User: What chemical problem does this site on the PqqD family protein from Tistrella pose for an antibody Fv?

Target: MPITPETTVTRNDDLMIAEIDGEVVLMHVDKGNYYGLDQIGSDIWERMAGPVSVADLHAALVADYEGDAEEIRADLMELLERMAEHDLVRVAA

Starting design: VH: QVQLVQSGAEVKKPGASVKVSCKAFGYNFTLYSIHWVRQAPGQGLEWVGWIRHPNGDTNYAQKFQGRVTMTRDTSISTAYMELSRLRSDDTAVYYCARKALLGKALDIWGQGTMVTVSS VL: DIQMTQSPSSVSASVGDRVTIACRASESIGSLLNWYQQRPGKAPQLLIYAANNLESGVPSRFSGSGSGTDFTLTINSLQPEDFATYYCQQRERDPVTFGGGTKLEIK

This is the structural model for those sequences.
């Protein structure tokens, strides 16, 4: 399912979540894989504590980070697509 | 397209300094940290350090502490690595690379900058 | 520091062969293990992240497995473009460390 600005993203609530040196580590229990998020990825993860639209998440990042808004959107979309691919987040229209 | 483009090859004498640049294209420079990795001729990969955004924090491998400085200019999407008091065993190709937000892998690499230190 | 040990240091193989490369960490790194391919005269390129996830555009003949301390990169049905040097890398903690590399050569 393609991710759009109207897509709602939720965390997979079956993950084990830890923090190591201020960075989030996600463990997918069924797959047995760990996924590390760097400082910025961890910030984005924290902003998904509850369901949030891609548009709202993008707007929050634009407010807090330097740079071109369209570049931020493209980078956010790539991250969210990879997270969905690995069942770290769930998406709904 | 997403890419990192590095400055050209350098020839230096022992004791000199070199400053290598790494310019980002096609993505938001400030969302990603930049790592520097070097490779001596015929040898493996050796991590030098990283600089991260937005605050410019750095972390250097112990063997380079006191000789390396990593900086960035966010207005031109460019990272820099300066290595001082060069020795012949600093001869290497120096790469910059972007760290992915998920998995912490180095997903985009510059083409490399050859630094040759000879007397 | 986390030491990464690759084996073998080199391997000679023919087009169409299956090759397996091992990487061992000196302490558990979970799944925070990446694999890179470096063709002669080129920069390294990301091949596999988080032990077993193929980077976009990487052919399905590449696969990774393992967790904890023992990891494997497998290449099925070698192609001419696969003759390169392969590095594993841990990203569990600083300092970032790489394996010593495995050079894959044409037999």
């Amino acid at each position: 399912m393609p991710i759009t600005p109207e897509t709602t993203v939720t965390r997979n609530d079956d993950l084990m979540i830890a923090e190591i040196d201020g960075e989030v580590v996600l463990m997918h229990v069924d797959k047995g894989n760990y996924y590390g998020l760097d400082q910025i990825g961890s910030d984005i993860w924290e902003r998904m504590a509850g369901p949030v639209s891609v548009a709202d998440l993008h707007a929050a990042l634009v407010a807090d980070y330097e740079g071109d808004a369209e570049e931020i959107r493209a980078d956010l979309m790539e991250l969210l697509e990879r997270m969905a691919e690995h069942d770290l987040v769930r998406v709904a229209a | 397209q997403v890419q990192l483009v590095q400055s050209g090859a350098e020839v230096k004498k022992p004791g000199a300094s070199v400053k290598v640049s790494c310019k980002a294209f096609g993505y938001n420079f400030t969302l990603y940290s930049i790592h520097w990795v070097r490779q001596a001729p015929g040898q493996g990969l050796e991590w030098v350090g990283w600089i991260r955004h937005p605050n410019g924090d750095t972390n250097y491998a112990q063997k380079f502490q006191g000789r390396v400085t990593m900086t960035r200019d966010t207005s031109i999407s460019t990272a820099y690595m300066e290595l001082s008091r060069l020795r012949s065993d600093d001869t290497a190709v120096y790469y910059c690379a972007r760290k992915a937000l998920l998995g912490k892998a180095l997903d985009i690499w510059g083409q490399g900058t050859m630094v040759t230190v000879s007397s | 520091d986390i030491q990464m040990t690759q084996s073998p240091s080199s391997v000679s193989a023919s087009v169409g062969d299956r090759v397996t490369i091992a990487c061992r960490a000196s302490e558990s790194i979970g799944s925070l293990l990446n694999w890179y391919q470096q063709r002669p005269g080129k920069a390294p390129q990301l091949l596999i992240y988080a032990a077993n996830n193929l980077e976009s555009g990487v052919p399905s003949r590449f696969s990774g497995s393992g967790s904890g301390t023992d990891f494997t990169l497998t290449i099925n049905s070698l192609q001419p473009e696969d003759f390169a040097t392969y590095y594993c890398q841990q990203r569990e903690r600083d300092p970032v460390t790489f394996g010593g590399g495995t050079k894959l050569e044409i037999k």

Advisor: The site mixes greasy side chains with acidic ones across helices, loops and an exposed stretch of backbone. A binder has to cover the nonpolar patches while giving nearby charges and backbone groups a partner or access to water. Structures and outcomes here are computed rather than measured, reflecting how a model rates each variant's interface.

HC and LC mark the binder's heavy and light chains. Numbering runs sequentially along each chain and follows no antibody scheme.

User: What happens with N to I at HC position 28, together with L to F at LC position 32?

Advisor: HC N28 hydrogen-bonds to the backbone of target E66, rests against E71 and I72, and bonds to D75 through its own backbone. LC L32 only grazes target Y34 and G36. The modelled interface deteriorates sharply, so the starting sequence remains the working design. No reliable pose emerges, leaving the new contacts unknown. Crowding is plausible, but neither mutation can be singled out.

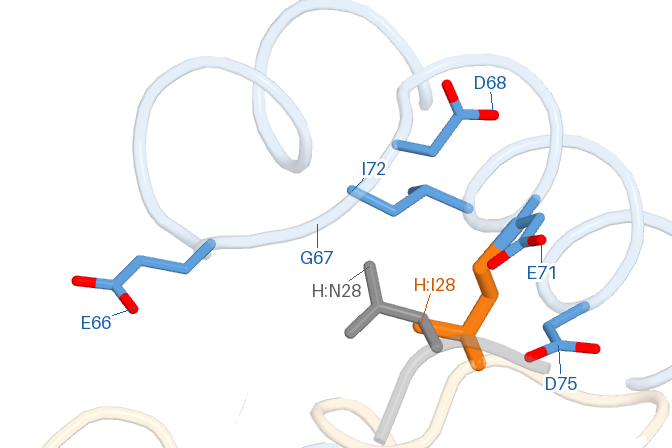
N to I at HC position 28, with the old side chain gray, the new one orange, and target residues including E66, E71, I72 and D75 blue. Throughout, dashed lines are the polar contacts of just the one model drawn; only those that persist from model to model count as bonds in the text.

User: And R to N at HC position 52?

Advisor: HC R52 forms a salt bridge with target E23 and both touches and hydrogen-bonds to Q39. Predicted binding is about the same, and the mutation is not kept. Asparagine retains a bond to target Q39, while HC K104 gains contact with target D38. The lost bridge seems dispensable, perhaps because HC K104 also pairs with target E23.

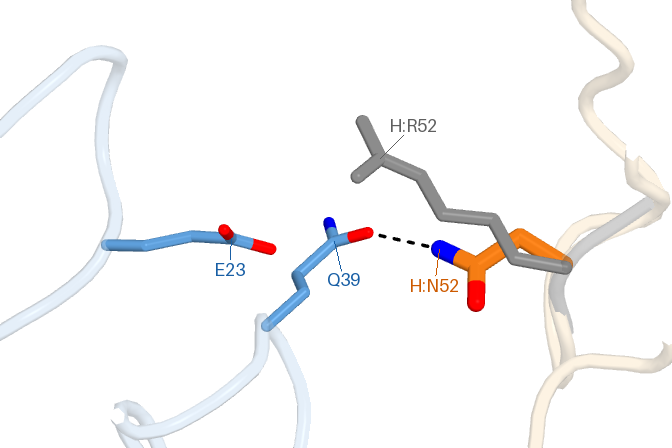
R to N at HC position 52, beside target E23 and Q39.

User: What about L to M at HC position 101 with E to I at LC position 92?

Advisor: HC L101 pairs backbone to backbone with target D38 and lies against I40 and L79, while LC E92 scarcely reaches target I20. This step is expected to help, and both mutations enter the working design. Methionine keeps those contacts and adds packing against target D38, and isoleucine settles onto target I20. HC Y32 also gains a hydrogen bond to target D75. Better nonpolar coverage probably contributes, though the credit cannot be divided.

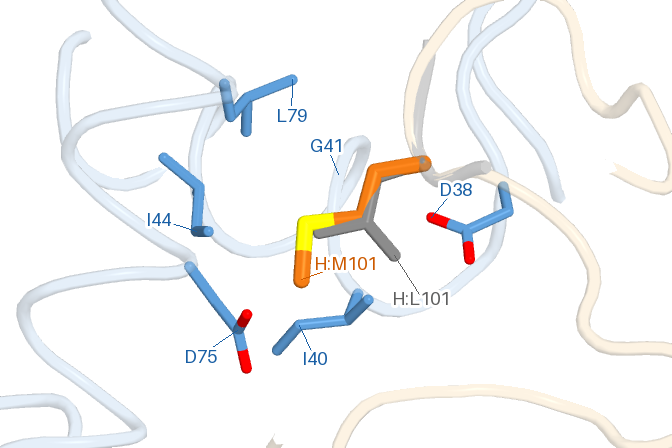
L to M at HC position 101, among target D38, I40 and L79.

User: How does N to M at HC position 28 fare?

Advisor: HC N28 still bonds to the backbone of target E66, beside E71 and I72. The mutation is predicted to weaken binding and is dropped. Methionine touches target G67, E71 and I72, but the bond to E66 disappears, as does one from HC T74 to the same residue. The longer side chain may disturb the fit against this target loop.

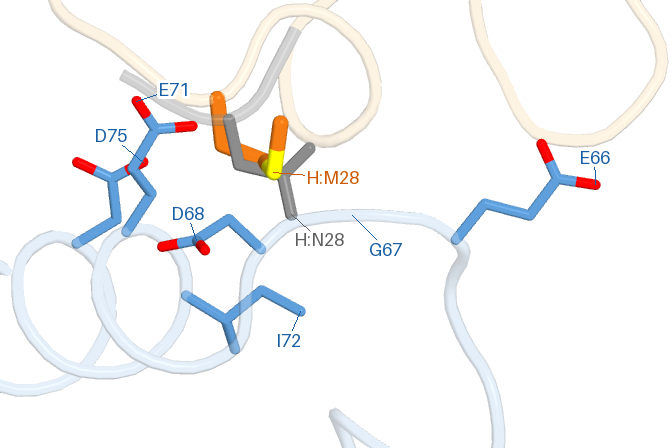
N to M at HC position 28, near target E66, G67, E71 and I72.

User: Suppose N to S at HC position 28 comes with L to I at HC position 102?

Advisor: HC N28 has the same partners, and HC L102 contacts target Y35, L37 and R82. The modelled interface holds roughly level, so neither is adopted. Serine hydrogen-bonds to target D75 and the backbone of E71 and I72, and isoleucine additionally reaches target L79 and M83. HC Y32 loses its bond to target D75. Both mutations may be tolerated, or their effects may cancel.

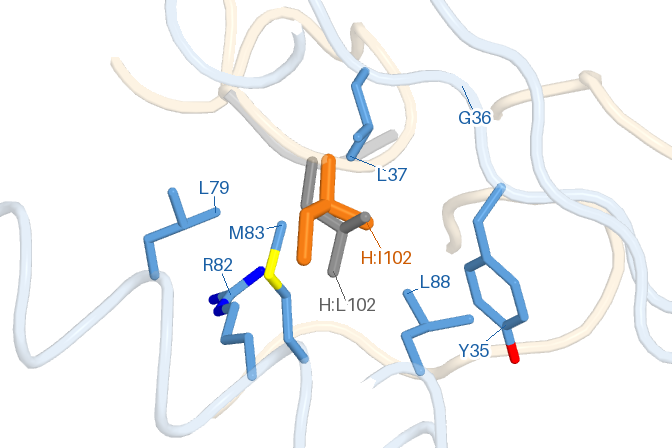
L to I at HC position 102, with target Y35, L37, L79, R82 and M83.

User: What does G to L at LC position 30 do?

Advisor: LC G30 makes only glancing contact with target Y34. The modelled interface improves, and leucine joins the working design. It lies against target Y34, probably covering aromatic surface that glycine, with no side chain, leaves exposed. The gain comes despite the loss of the hydrogen bond between HC Y32 and target D75.

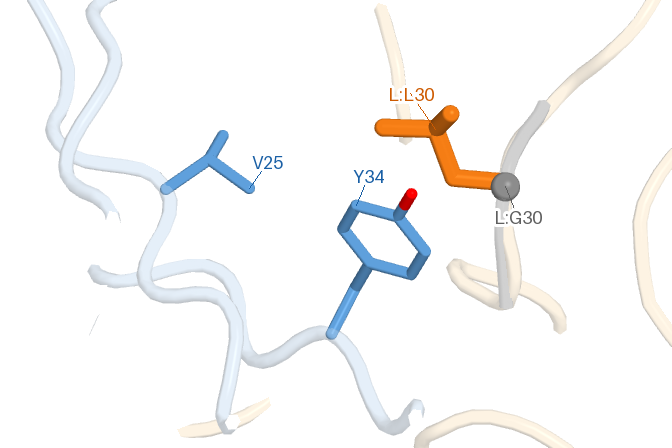
G to L at LC position 30, beside target V25 and Y34.

User: And M to T at HC position 101 plus L to I at LC position 30?

Advisor: HC M101 spans target D38, I40 and L79, and LC L30 covers target Y34. The pair is expected to hurt badly and is discarded. Threonine keeps the backbone bond but loses target I40. Isoleucine still meets target Y34, though LC L32 slips off target Y35. A short, polar threonine underfilling a greasy patch is a likely cause, but this step does not isolate it.

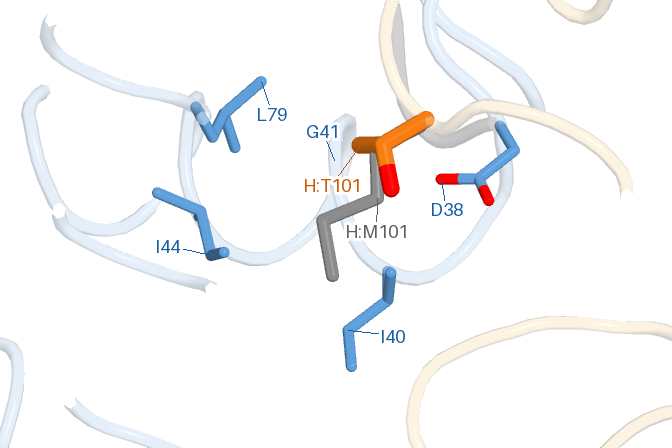
M to T at HC position 101, near target D38, I40 and L79.

User: What follows from S to M at LC position 31?

Advisor: LC S31 touches target Y34 and hydrogen-bonds to its backbone. The mutation is predicted to strengthen binding and is carried forward. Methionine gives up that bond but lies along both N33 and Y34 of the target. Elsewhere, HC M101 gains target G41 and HC L31 loses target I40. Broader packing apparently outweighs a hydrogen bond that water might readily replace.

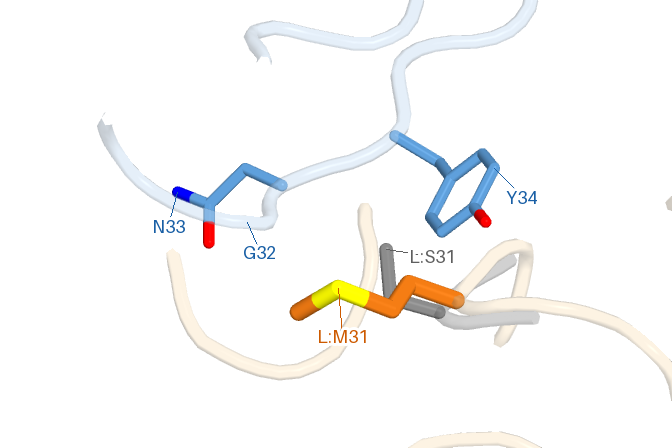
S to M at LC position 31, alongside target G32, N33 and Y34.

User: How about L to Y at HC position 102 with M to L at LC position 31?

Advisor: HC L102 now sits against target L37 and R82, and LC M31 against target N33 and Y34. Predicted binding weakens greatly, and the working design stays as it is. The complex is too uncertain for its contacts to be read. Tyrosine may be too bulky, or branched leucine may fit less well than flexible methionine, but both ideas are conjecture.

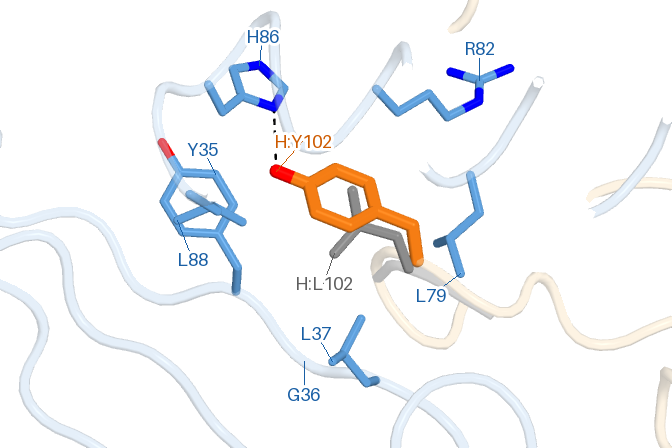
L to Y at HC position 102, among target Y35, L37, R82 and L88.

User: What about N to A at HC position 28?

Advisor: HC N28 offers its side chain to the backbone of target E66 and its own backbone to D75, while touching E71 and I72. The modelled interface improves, so alanine is kept. It loses the bond to target E66 but preserves the other contacts. No added contact explains the gain. A compact residue may simply fit more easily, consistent with methionine faring worse and the serine pair holding level.

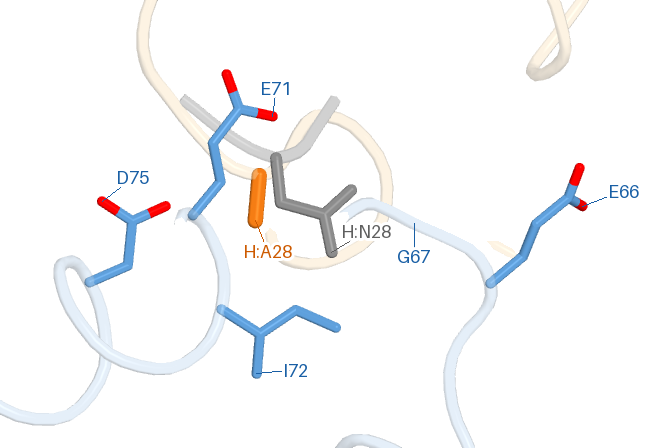
N to A at HC position 28, near target E66, E71, I72 and D75.

User: What comes of Y to H at HC position 32 and K to I at HC position 104?

Advisor: HC Y32 leans on target D75. HC K104 makes a salt bridge with target E23 and runs along G36, L37 and D38. This step is expected to hurt, and neither mutation stays. Histidine hydrogen-bonds to target D75, while isoleucine keeps lysine's packing but cannot pair with target E23. Losing that charge partner is a plausible cost, although histidine may share the blame.

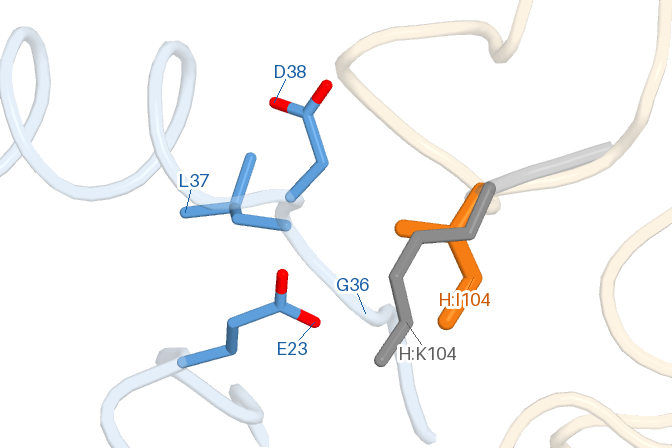
K to I at HC position 104, with target E23, G36, L37 and D38.

User: And P to N at HC position 54 together with K to Q at HC position 99?

Advisor: HC P54 rests on target Y65, and HC K99 touches target D38 without forming a salt bridge. Together the mutations are predicted to strengthen binding, and both are retained. Asparagine stays against target Y65, and glutamine hydrogen-bonds to target D38. HC L102 gains target L88, while HC R52 loses its bond to target Q39. A well-placed amide may serve better than a merely nearby charge, though neither mutation is tested alone.

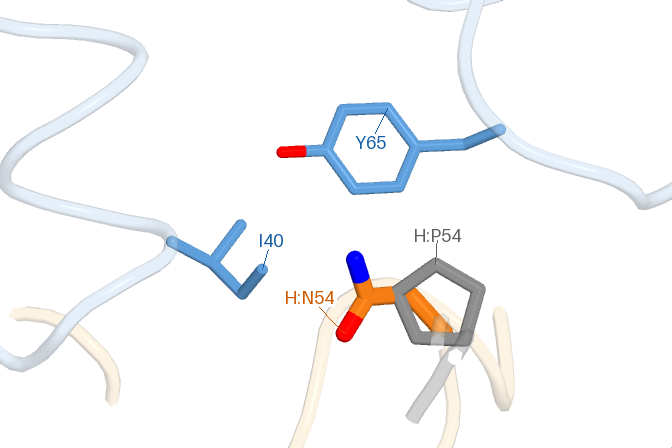
P to N at HC position 54, beside target I40 and Y65.

User: What does A to K at HC position 100 do?

Advisor: HC A100 just brushes target D38. Expected binding is essentially unchanged, so alanine stays. Lysine engages that aspartate no more closely, and the salt bridge between LC E55 and target R82 is lost. Adding positive charge near an acid seems to offer little without the geometry to pair them.

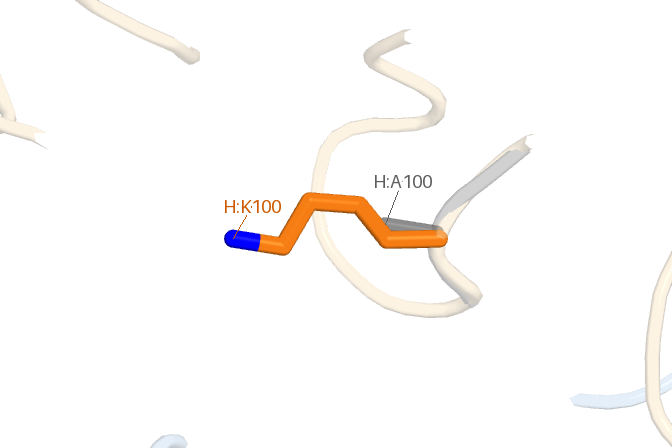
A to K at HC position 100, with no target residue near enough to draw.

User: What about Y to P at HC position 27 with N to D at LC position 53?

Advisor: HC Y27 skims target E71 and D75, and LC N53 lies against target H86. The modelled interface comes out about even, and neither is taken up. Proline lightly touches target A74, and aspartate hydrogen-bonds to target Y35. HC F29 and T30 gain backbone bonds to target D75, while HC A28 leaves target E71 and I72. The loop appears to trade one set of contacts for a comparable one.

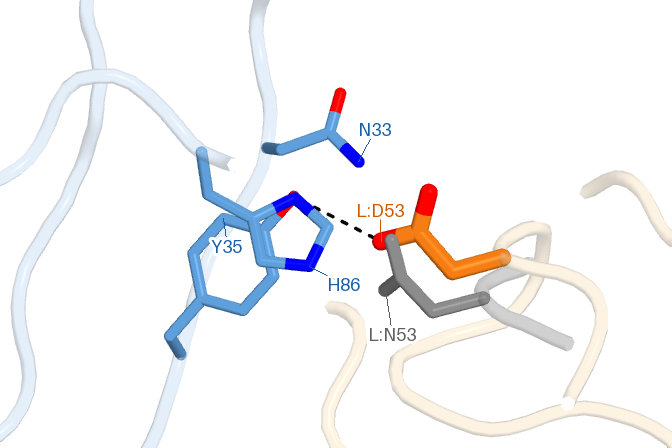
N to D at LC position 53, near target N33, Y35 and H86.

User: And N to E at HC position 54?

Advisor: HC N54 contacts target Y65. Predicted binding holds steady, and asparagine remains. Glutamate touches target I40 as well as Y65 but finds no charged partner, which suggests that this position accepts different polar side chains.

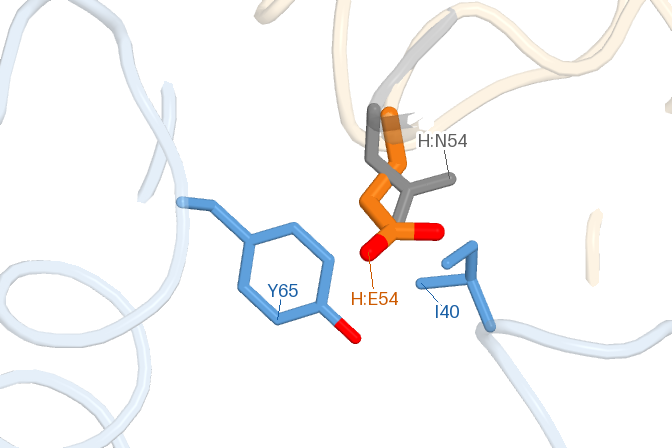
N to E at HC position 54, beside target I40 and Y65.

User: How does Y to V at LC position 49 fare?

Advisor: LC Y49, a framework residue, hydrogen-bonds to target H86. The mutation is expected to make little difference and is left out. Valine has no lasting target contact, and the bridge from LC E55 to target R82 disappears, while HC L102 gains target M83. Those polar links may contribute little, or the added packing may offset their loss.

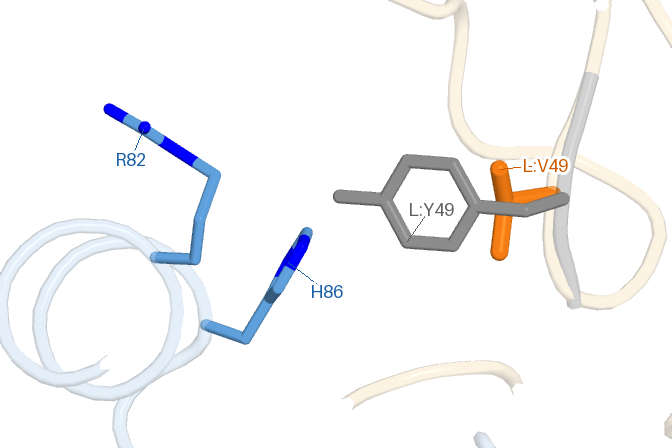
Y to V at LC position 49, with target R82 and H86.

User: Which design ranks highest overall, and what does this target want from a binder?

Advisor: The best is the current working design, with a confidently predicted interface far better than the starting one. It carries HC A28, N54, Q99 and M101, with LC L30, M31 and I92.

Its sequence: VH: QVQLVQSGAEVKKPGASVKVSCKAFGYAFTLYSIHWVRQAPGQGLEWVGWIRHNNGDTNYAQKFQGRVTMTRDTSISTAYMELSRLRSDDTAVYYCARQAMLGKALDIWGQGTMVTVSS VL: DIQMTQSPSSVSASVGDRVTIACRASESILMLLNWYQQRPGKAPQLLIYAANNLESGVPSRFSGSGSGTDFTLTINSLQPEDFATYYCQQRIRDPVTFGGGTKLEIK

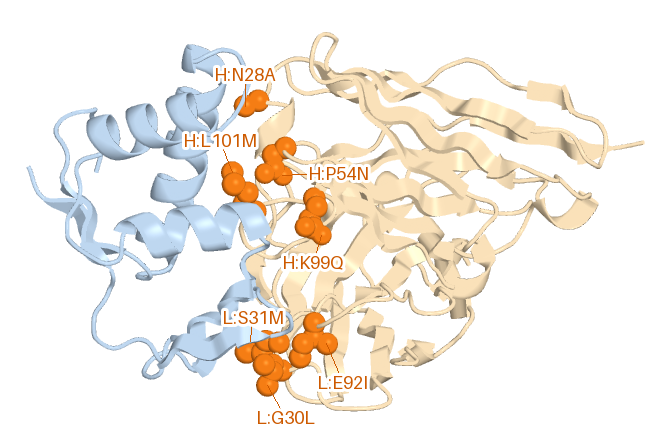
The whole final complex, with the target pale blue, the binder pale orange, and side chains that differ from the start as orange spheres.

The predictions favor a third HC loop that pairs its backbone with target D38 and G36 through HC positions 101 and 103. Around that anchor, they favor a long nonpolar side chain at HC 101 over target I40 and L79, and leucine or perhaps isoleucine at HC 102 against target L37 and R82. The neighboring acids appear best served by lysine at HC 104 for target E23 and glutamine at HC 99 for target D38. These side-chain preferences, like that for isoleucine at LC 92 against target I20, rest on paired mutations.

The clearest support, from single mutations, is for small alanine at HC 28 and for leucine and methionine at LC 30 and 31, covering target Y34. The predictions disfavor large hydrophobic residues at HC 28 and, less certainly, threonine at HC 101, aromatic rings at HC 102 or LC 32, and removal of the charge at HC 104. Extra charge without a partner, as at HC 54 or 100, brings no expected gain.